The target is the Lon N-terminal domain-containing protein from Marinicella, and the binder is a 64-residue minibinder.

Target sequence: MSQHESIEVALFPIPGMVAFPGTTAPLHVFEPRYRAMINHCLDTGALLAVSHTRKALHANSSPKIKKIPVNSLDLNSNLQTYEAFEVFSAGNCELIETTEDGRMHVDIPFKHRLRQLEVIQQVPFKTVRCEIFEDAESLLAPQQLDDMLAGLQQLVLALSQKANPELHAVLMQDDWQNLSAKAFSFQLFTYFKFEPDFMQTVLEQDRVEDRLRLIWQGFSHSI
Starting binder sequence: MKILSVFSKINGLEIYMPKPLLEKNEEIYEIYRKLKDYNEEEVKELKEALKKKGLDFEVEISEF

Predicted starting complex, target first:
């Protein structure tokens, strides 16, 4: 039996950002420590993971609430206020551009959903050992799954028609229409934004039908 | 840390600006590319450019 089924990734905890396999995150990297992490990934081929954080609720989930001006009594340092969830996605960094002032535009096309096994280091940036988080087999008959997918495809197409003609055009193309249920259950979040904790719950489901049920519930609450 | 979100709202749903739409609008793309600190002046410039193009999108900065 192989002992090398784990992978090591650089981990970027970003409150409110839930990354799904098959989606791409565009990042604008300003701060020196994050530029160092990105350069490490670009130089070595290491994967970069992006994870939502558990402690975003402590900050009231509102970006308009200013930080409380207390020392460490109510808050850890900024480095420890936000704890990453254990399930996240990773991909290879793609450098789009470095501006004249050294800021970086990077795309991360996420390939792998991962589960954290162990923290390797915190400094100079966080790295973790992970396993690939694969789906369990569906418990539904194939036709039942196809019906769920078809219903959701019809719904999002109708919503896109009212919202945005360019989105509607994208969702009319065969590459979207022919997505598998699994791919749809992840790639939907390229275009549709939900509450971060809800999206995290979707990401954590190991069966495609459970993700599709949650997605349906998410739209039902919004309609 | 600051995160920029550009999205529209329809019936309580939030829909991200599609990347092809951003790339197709050269003036908006240049403003987006030049963002440095996501300060109020930069965000205002982006909002005005979107409005000038008739694109009904909201711009939000989240700080953590």
């Amino acid at each position: 039996m192989s002992q090398h089924e784990s992978i090591e990734v650089a981990l970027f905890p970003i409150p409110g950002m839930v990354a799904f396999p098959g989606t791409t995150a565009p990042l604008h990297v300003f701060e020196p420590r994050y530029r160092a992490m990105i350069n490490h990934c670009l130089d070595t081929g290491a994967l970069l993971a992006v994870s939502h954080t558990r402690k975003a609720l402590h900050a009231n989930s509102s970006p308009k609430i200013k930080k409380i001006p207390v020392n460490s009594l109510d808050l850890n340092s900024n480095l420890q206020t936000y704890e990453a969830f254990e399930v996240f996605s990773a991909g290879n960094c793609e450098l789009i551009e470095t501006t004249e002032d050294g800021r970086m535009h990077v795309d991360i096309p996420f390939k792998h959903r991962l589960r954290q096994l162990e923290v390797i280091q915190q400094v100079p940036f966080k790295t973790v050992r992970c396993e690939i988080f694969e789906d369990a087999e569906s418990l539904l008959a194939p036709q039942q799954l196809d019906d769920m997918l078809a219903g959701l495809q019809q719904l999002v197409l109708a919503l896109s028609q009212k919202a945005n003609p360019e989105l509607h055009a994208v969702l009319m193309q065969d590459d979207w229409q022919n997505l598998s249920a699994k791919a749809f259950s992840f790639q939907l979040f390229t275009y549709f934004k939900f509450e971060p904790d809800f999206m995290q719950t979707v990401l954590e489901q190991d069966r495609v039908e459970d993700r599709l049920r949650l997605i349906w519930q998410g739209f039902s609450h919004s309609i | 840390m600051k995160i920029l979100s550009v999205f529209s709202k329809i019936n309580g749903l939030e829909i991200y600006m599609p990347k092809p739409l951003l790339e197709k609008n050269e003036e908006i793309y240049e403003i987006y590319r030049k963002l440095k600190d996501y300060n109020e002046e930069e965000v205002k410039e982006l909002k005005e450019a979107l409005k000038k193009k008739g694109l009904d999108f909201e711009v939000e900065i989240s700080e953590f």

Every pose and every change in binding described here is computed, taken from a structure prediction model's own judgement of the interface; nothing has been measured in a laboratory.

Round 1: N11L + D37L

Problem. The template, meaning the best design so far, is here the starting binder. Two of its loop residues change to leucine together. Binder Asn11 only grazes target Lys162 and Ser222, while binder Asp37 forms a salt bridge with target Arg103. Does the added greasy surface repay the lost polar groups?

Solution. The pair is predicted to weaken binding, so the template stays as it is. The model finds no placement it trusts for either leucine, so there are no new contacts to read. A likely factor is that leucine has no charge with which to answer Arg103. The two changes came together, though, and the loss can't be assigned to one of them.

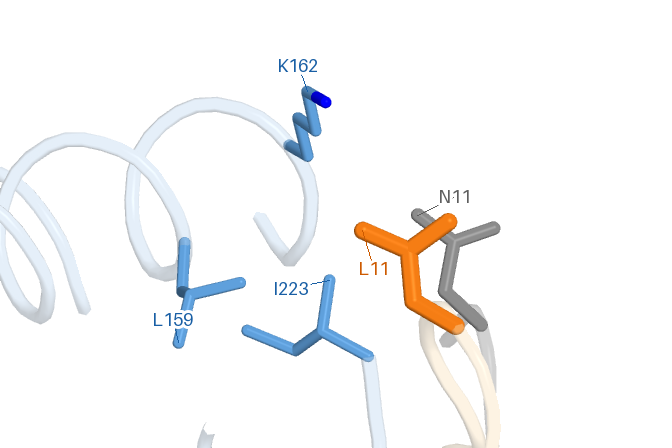
Close-up of N11L, with the old side chain in gray, the new one in orange and target residues Leu159, Lys162 and Ile223 in blue. Dashes in these pictures mark polar contacts in a single prediction; a bond that most other predictions lack is treated as absent in the text.

Round 2: F64Y

Problem. Binder Phe64, on the last strand, rests against target Pro15 and Tyr82. Tyrosine keeps the aromatic ring and adds a hydroxyl. Is that addition welcome here?

Solution. F64Y is predicted to weaken binding, and Phe64 stays in the template. The variant's pose is too uncertain to show where the hydroxyl goes. One plausible reading is that a polar group sits poorly where the old ring met a proline and another ring.

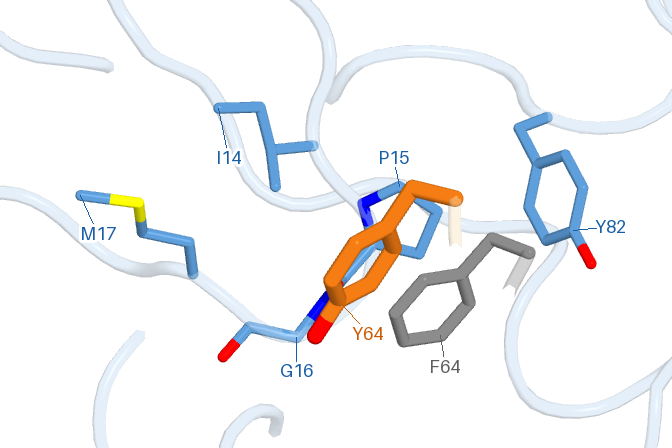
Close-up of F64Y, laid onto the earlier design's pose, with target residues Ile14, Pro15, Met17 and Tyr82 nearby.

Round 3: R33M

Problem. Binder Arg33, on the second helix, pairs its positive charge with target Glu97. Methionine is also long and flexible, but neutral. Can it stand in?

Solution. The model expects a large loss of binding strength, and Arg33 is kept. It gives no reliable position for Met33. The probable reason is simple: methionine can't form a salt bridge with Glu97.

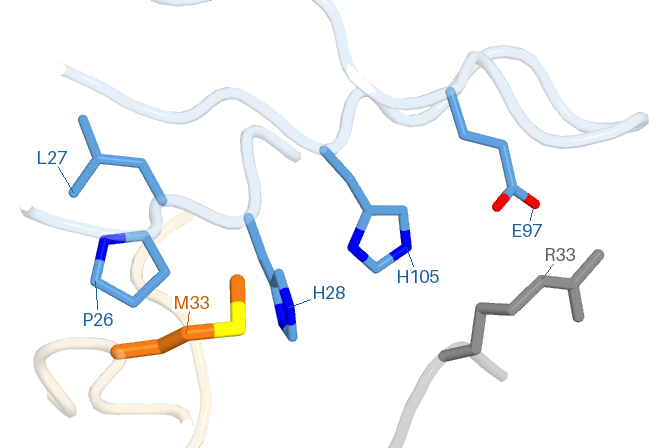
Close-up of R33M, laid onto the earlier design's pose, with target residues Glu97, His105 and Leu27 among those drawn.

Round 4: M17F

Problem. Binder Met17 sits in the loop between the second strand and the first helix, and has no steady contact with the target. What might a larger, aromatic side chain do there?

Solution. This change is predicted to strengthen binding, and M17F enters the template. Phe17 now lies against target Asn164 and Glu166, perhaps because its bulky ring offers more surface than methionine did.

The whole pose shifts as well. Binder Met1 gains target Leu27, and binder Lys2 gains a backbone-to-backbone hydrogen bond with His28 and contact with Phe30. In exchange, binder Leu13 leaves Leu159, Pro18 leaves Leu167 and Leu21 leaves Glu166. The gain may therefore owe as much to the new pose as to the ring itself.

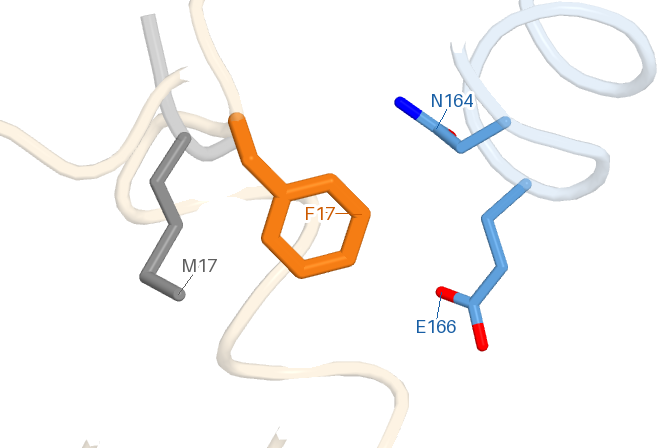
Close-up of M17F, with target residues Asn164 and Glu166.

Round 5: S5R

Problem. Binder Ser5, on the first strand, has no steady partner on the target. Arginine brings length and a positive charge. Will it find something to hold?

Solution. S5R is predicted to weaken binding severely, and the template keeps Ser5. The new arginine ends up near target Lys193, which is also positive, so repulsion between like charges is a reasonable explanation.

Other contacts move too. Binder Arg33 regains its salt bridge with Glu97, but Lys2 loses its backbone bond with His28, and Phe17 lets go of both Asn164 and Glu166.

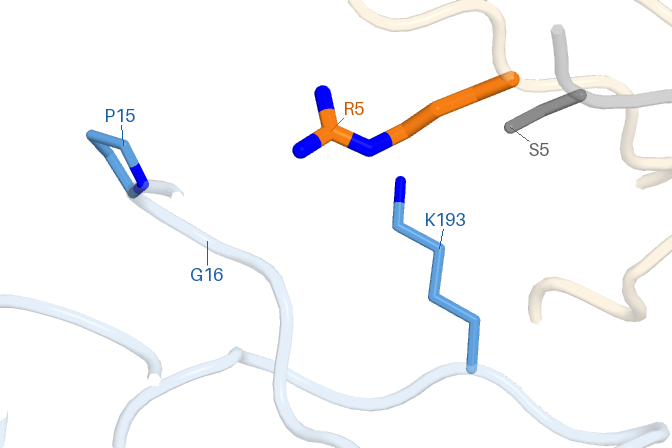
Close-up of S5R, with target residues Pro15, Gly16 and Lys193.

Round 6: K53Y

Problem. Binder Lys53, on the third helix, touches nothing on the target consistently. Is it free to become tyrosine?

Solution. Apparently not: the model expects much weaker binding, and Lys53 remains. It offers no trustworthy pose for Tyr53, and the old lysine had no contact to lose. The contacts don't explain this result.

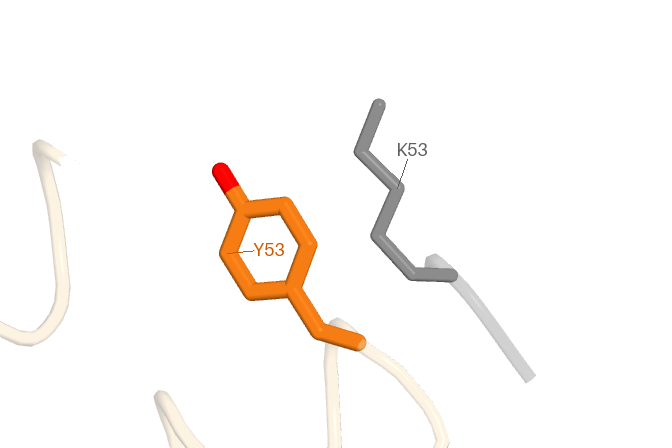
Close-up of K53Y, where no target residue is near enough to be drawn.

Round 7: M1V + L21W

Problem. Two hydrophobic positions change at once. Binder Met1 touches target Phe12, Leu27 and Val29. Binder Leu21, on the first helix, nestles against Leu167, Val170 and Tyr191. Valine is smaller than methionine, and tryptophan is much larger than leucine. How does the pair fare?

Solution. Together they are predicted to weaken binding, and neither is carried forward. Val1 keeps all of Met1's neighbours and gains a hydrogen bond from its backbone to target Glu31. Trp21 hydrogen-bonds to Glu166 and rests on it, but gives up Leu167, Val170 and Tyr191. That trade of hydrophobic neighbours for a charged one may be the costly part, though the pairing leaves this unproven.

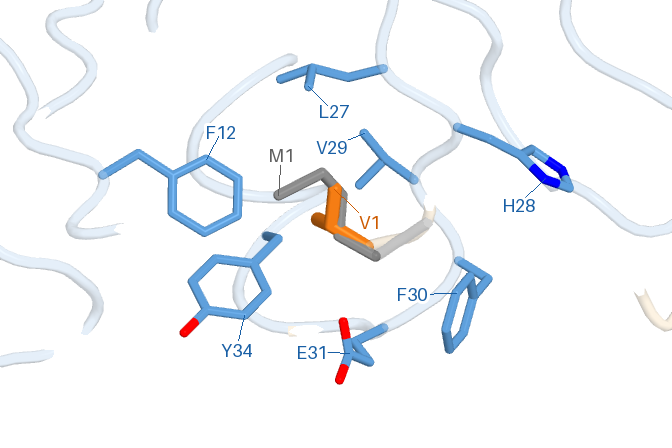
Close-up of M1V, with target residues Phe12, Leu27, Val29 and Glu31 among those drawn.

Round 8: L21F

Problem. Binder Leu21 changes again, this time alone and to phenylalanine, which is larger than leucine but smaller than tryptophan. Does the pocket formed by target Leu167, Val170 and Tyr191 accept it?

Solution. L21F, too, is predicted to weaken binding, so Leu21 stays. Phe21 keeps Leu167 and adds Glu166, but loses Val170 and Tyr191. A likely reason is that the ring is too bulky to settle where leucine did.

Farther away, binder Met1 loses Leu27, and Lys2 loses both His28 and Phe30. The returning bonds from Arg33 to Glu97 and from Tyr38 to His28 evidently don't make up the difference.

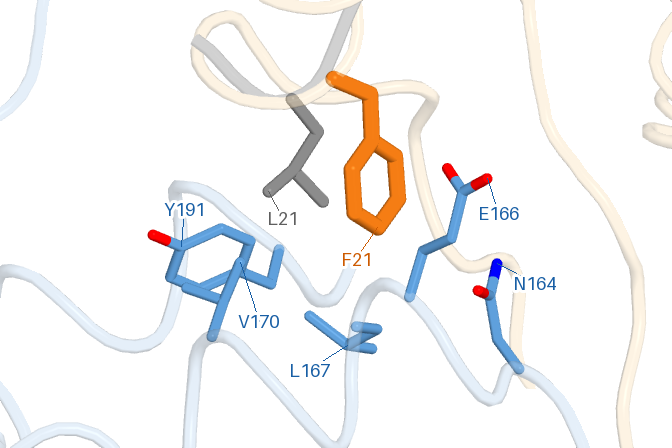
Close-up of L21F, with target residues Glu166, Leu167, Val170 and Tyr191 among those drawn.

Round 9: Y16F

Problem. Binder Tyr16, on the second strand, shares a backbone-to-backbone hydrogen bond with target Tyr191, lies against Tyr191 and Lys193, and makes a further hydrogen bond to Lys193. Phenylalanine is the same ring without the hydroxyl. How much does that one group matter?

Solution. Enough to show: Y16F is predicted to weaken binding, and the template keeps Tyr16. Phe16 preserves the backbone bond and both neighbours, but not the extra hydrogen bond to Lys193. Binder Leu35 gains a backbone hydrogen bond to His105, without rescuing the score. It may be that this spot beside a charged lysine favors a side chain with some polar character.

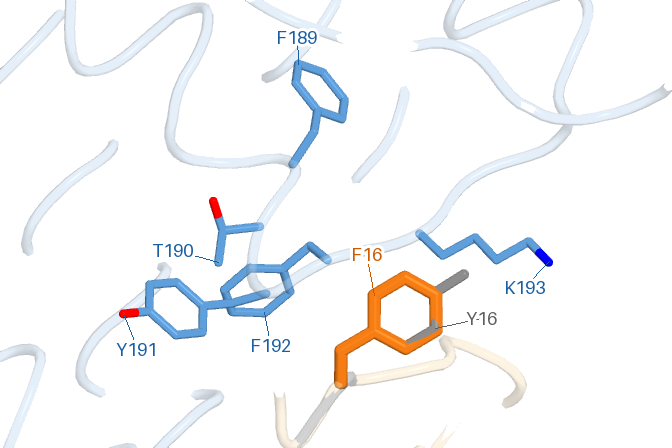
Close-up of Y16F, with target residues Tyr191 and Lys193 among those drawn.

Round 10: K19L

Problem. Binder Lys19, near the start of the first helix, forms a salt bridge with target Asp107. Leucine is hydrophobic and uncharged. Is the charge dispensable?

Solution. K19L is predicted to cost a great deal of binding strength, and Lys19 is retained. No dependable pose emerges for Leu19. The simplest inference is that losing the positive charge hurts near an acidic target residue.

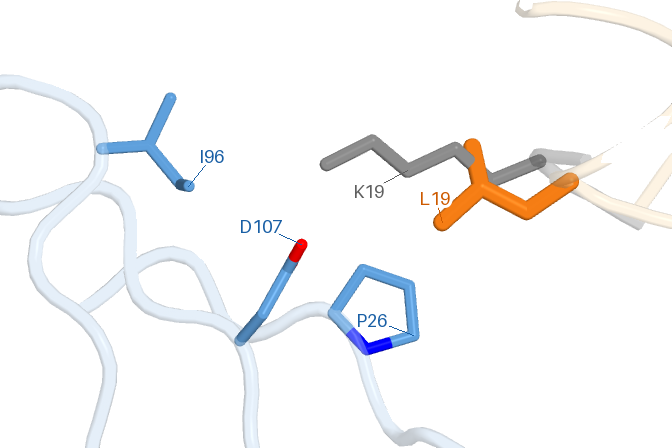
Close-up of K19L, with target residues Pro26, Ile96 and Asp107.

Round 11: F17H

Problem. Binder Phe17, brought in by round 4, lies against target Asn164 and Glu166. Histidine is also aromatic, but smaller and able to hydrogen-bond. Is that a better match?

Solution. F17H is predicted to strengthen binding, and His17 joins the template. It stays against Asn164 and now hydrogen-bonds to it, while its contact with Glu166 goes. A polar ring plausibly suits a polar asparagine better than a purely hydrophobic one.

The gain comes despite losses elsewhere: Lys19 no longer holds Asp107, the backbone of Lys36 releases Arg103, and Leu21 exchanges Val170 for Glu166.

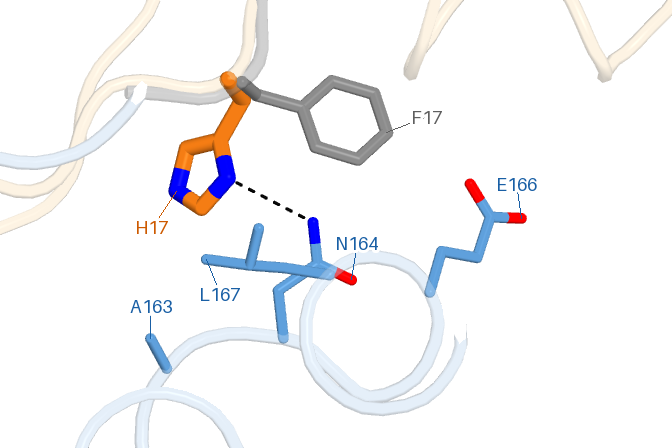
Close-up of F17H, with target residues Ala163, Asn164, Glu166 and Leu167.

Round 12: M1F + I15A

Problem. Binder Met1 touches target Phe12, Leu27 and Val29, and binder Ile15, on the second strand, fills space against Ala163 and Phe192. One side chain becomes a rigid ring and the other shrinks to a single methyl group. What follows?

Solution. A steep drop in binding is predicted, and both original residues stay. Neither new side chain has a reliable pose. Alanine would leave much less hydrophobic surface for Phe192, which may contribute, but the two effects can't be separated.

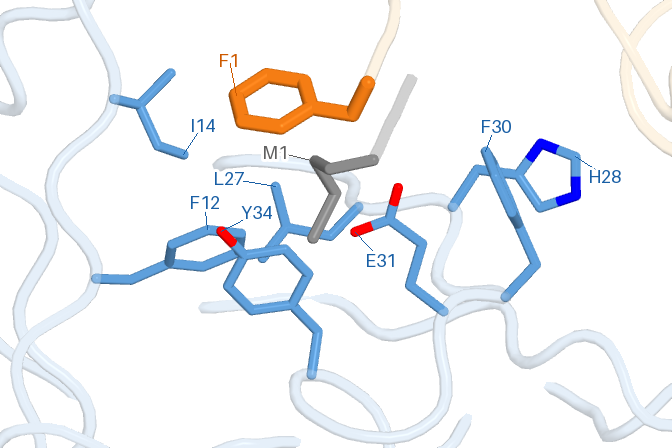
Close-up of M1F, with target residues Phe12, Leu27, His28 and Glu31 among those drawn.

Round 13: I3V

Problem. Binder Ile3, on the first strand, sits against target Leu27. Valine has the same branched shape with one carbon fewer. Is so small a trim noticed?

Solution. Yes: I3V is predicted to weaken binding, and Ile3 stays. Val3 makes only light contact with Pro26 and Leu27. The missing carbon probably means less hydrophobic surface against Leu27.

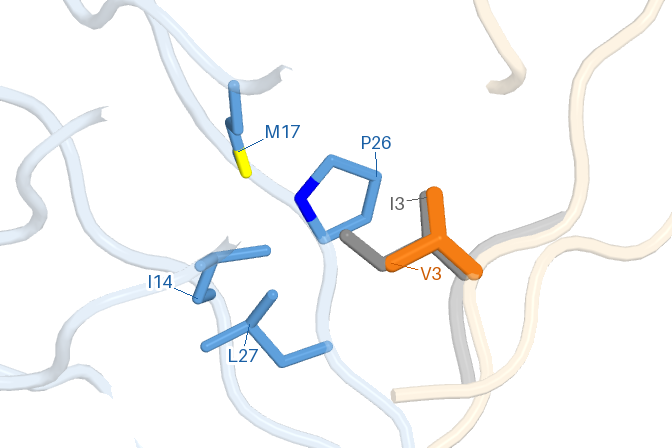
Close-up of I3V, with target residues Ile14, Met17, Pro26 and Leu27.

Round 14: Y16S + K19R

Problem. Binder Tyr16 still has its backbone bond with target Tyr191, its contact with Tyr191 and Lys193, and its extra hydrogen bond to Lys193. Lys19 now has no steady partner. Serine is small but keeps a hydroxyl; arginine keeps the positive charge. What does the pair do?

Solution. It is predicted to strengthen binding, and both changes enter the template. Ser16 retains the backbone bond and both neighbours, though the extra bond to Lys193 disappears. Arg19, like the lysine before it, has no steady contact. So the contacts don't account for the gain, and neither change can claim it alone. The lost bond to Lys193 is evidently not essential in this setting.

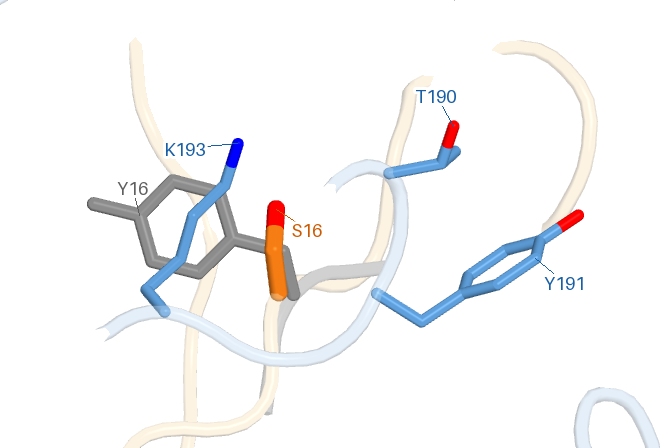
Close-up of Y16S, with target residues Thr190, Tyr191 and Lys193.

Round 15: K53Y

Problem. The change from round 6 returns, on a template that now carries Ser16, His17 and Arg19. Binder Lys53 still has no steady contact. Does the new background alter the answer?

Solution. No. K53Y is again predicted to weaken binding by a wide margin, and Lys53 stays. This time Tyr53 has a visible position, against target Glu166. A new contact has appeared and the prediction is still poor, so contacts alone don't explain it.

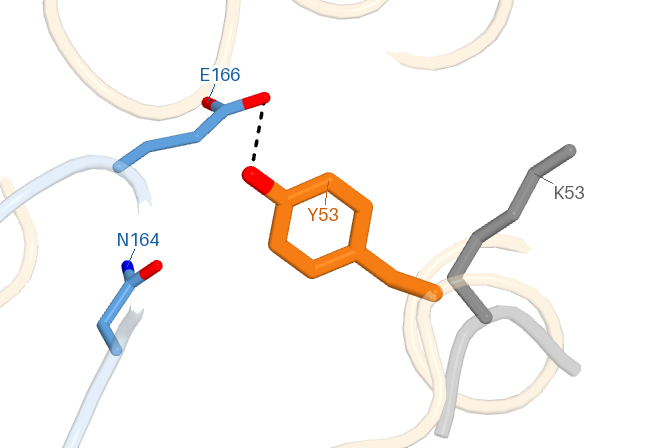
Close-up of K53Y, with target residues Asn164 and Glu166.

Round 16: K9R + K53Y

Problem. Tyr53 appears once more, now beside K9R. Binder Lys9, on the first strand, and Lys53 both lack steady contact with the target, and arginine preserves the charge at position 9. Does the company matter?

Solution. The pair is predicted to leave binding essentially unchanged, so the template stands. Neither Arg9 nor Tyr53 makes a steady contact. Why Tyr53 seems harmless here, after two large predicted losses alone, isn't visible in the contacts.

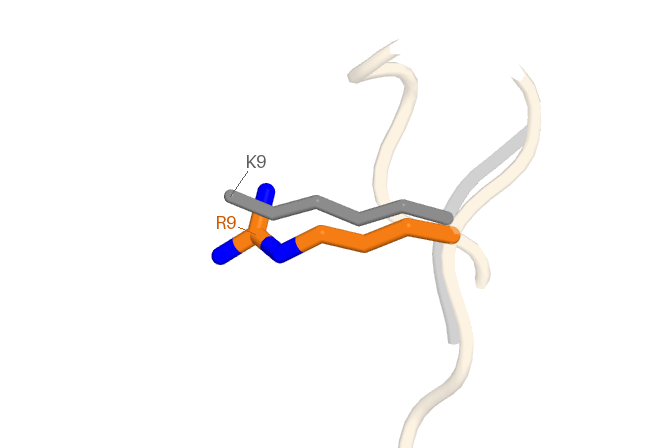
Close-up of K9R, where no target residue is near enough to be drawn.

What the target wants

The best design overall is the one from round 14, which differs from the start by Y16S, M17H and K19R and is predicted to bind far more strongly.

Final binder sequence: MKILSVFSKINGLEISHPRPLLEKNEEIYEIYRKLKDYNEEEVKELKEALKKKGLDFEVEISEF

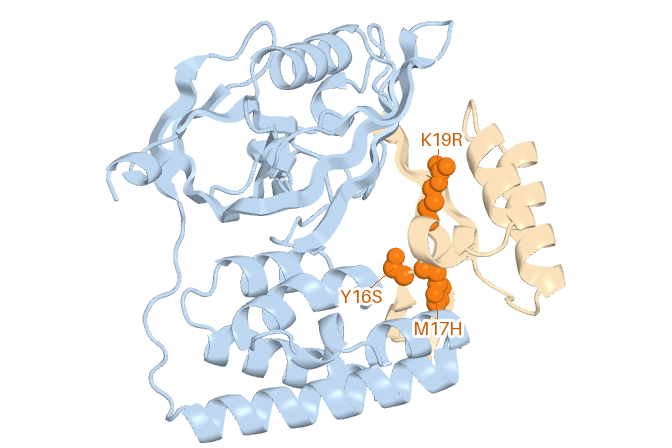
The whole final complex, with the target in pale blue, the binder in pale orange and the side chains that differ from the start as orange spheres.

The predictions favor a hydrophobic first strand on the binder. Met1 meets target Phe12, Leu27 and Val29, and Ile3 meets Leu27; even the trim to valine at position 3 is predicted to cost something. Leu13 and Ile15 do similar work on the second strand, around Phe192, Phe194 and Phe219. Shrinking Ile15 looks risky, though it was tried only alongside M1F.

Position 21 favors leucine. Phenylalanine is predicted to be worse, and so is tryptophan in its paired test, which argues against large rings there. Phe64, against Ile14 and Pro15, is best left without a hydroxyl.

Position 17 favors an aromatic side chain near target Asn164, and best of all one that can also hydrogen-bond, as histidine does. Position 16 keeps its backbone bond to Tyr191 whichever side chain it carries; tyrosine and serine are favored over phenylalanine, although serine was tested only with K19R.

Charge deserves care. A positive residue is favored at position 19, even when its salt bridge isn't steady, and Arg33 is predicted to matter, though its link to Glu97 comes and goes. New positive charge near target Lys193 is best avoided. Finally, a residue without contacts isn't automatically free to change: Lys53 is safest left alone, for reasons the model doesn't reveal.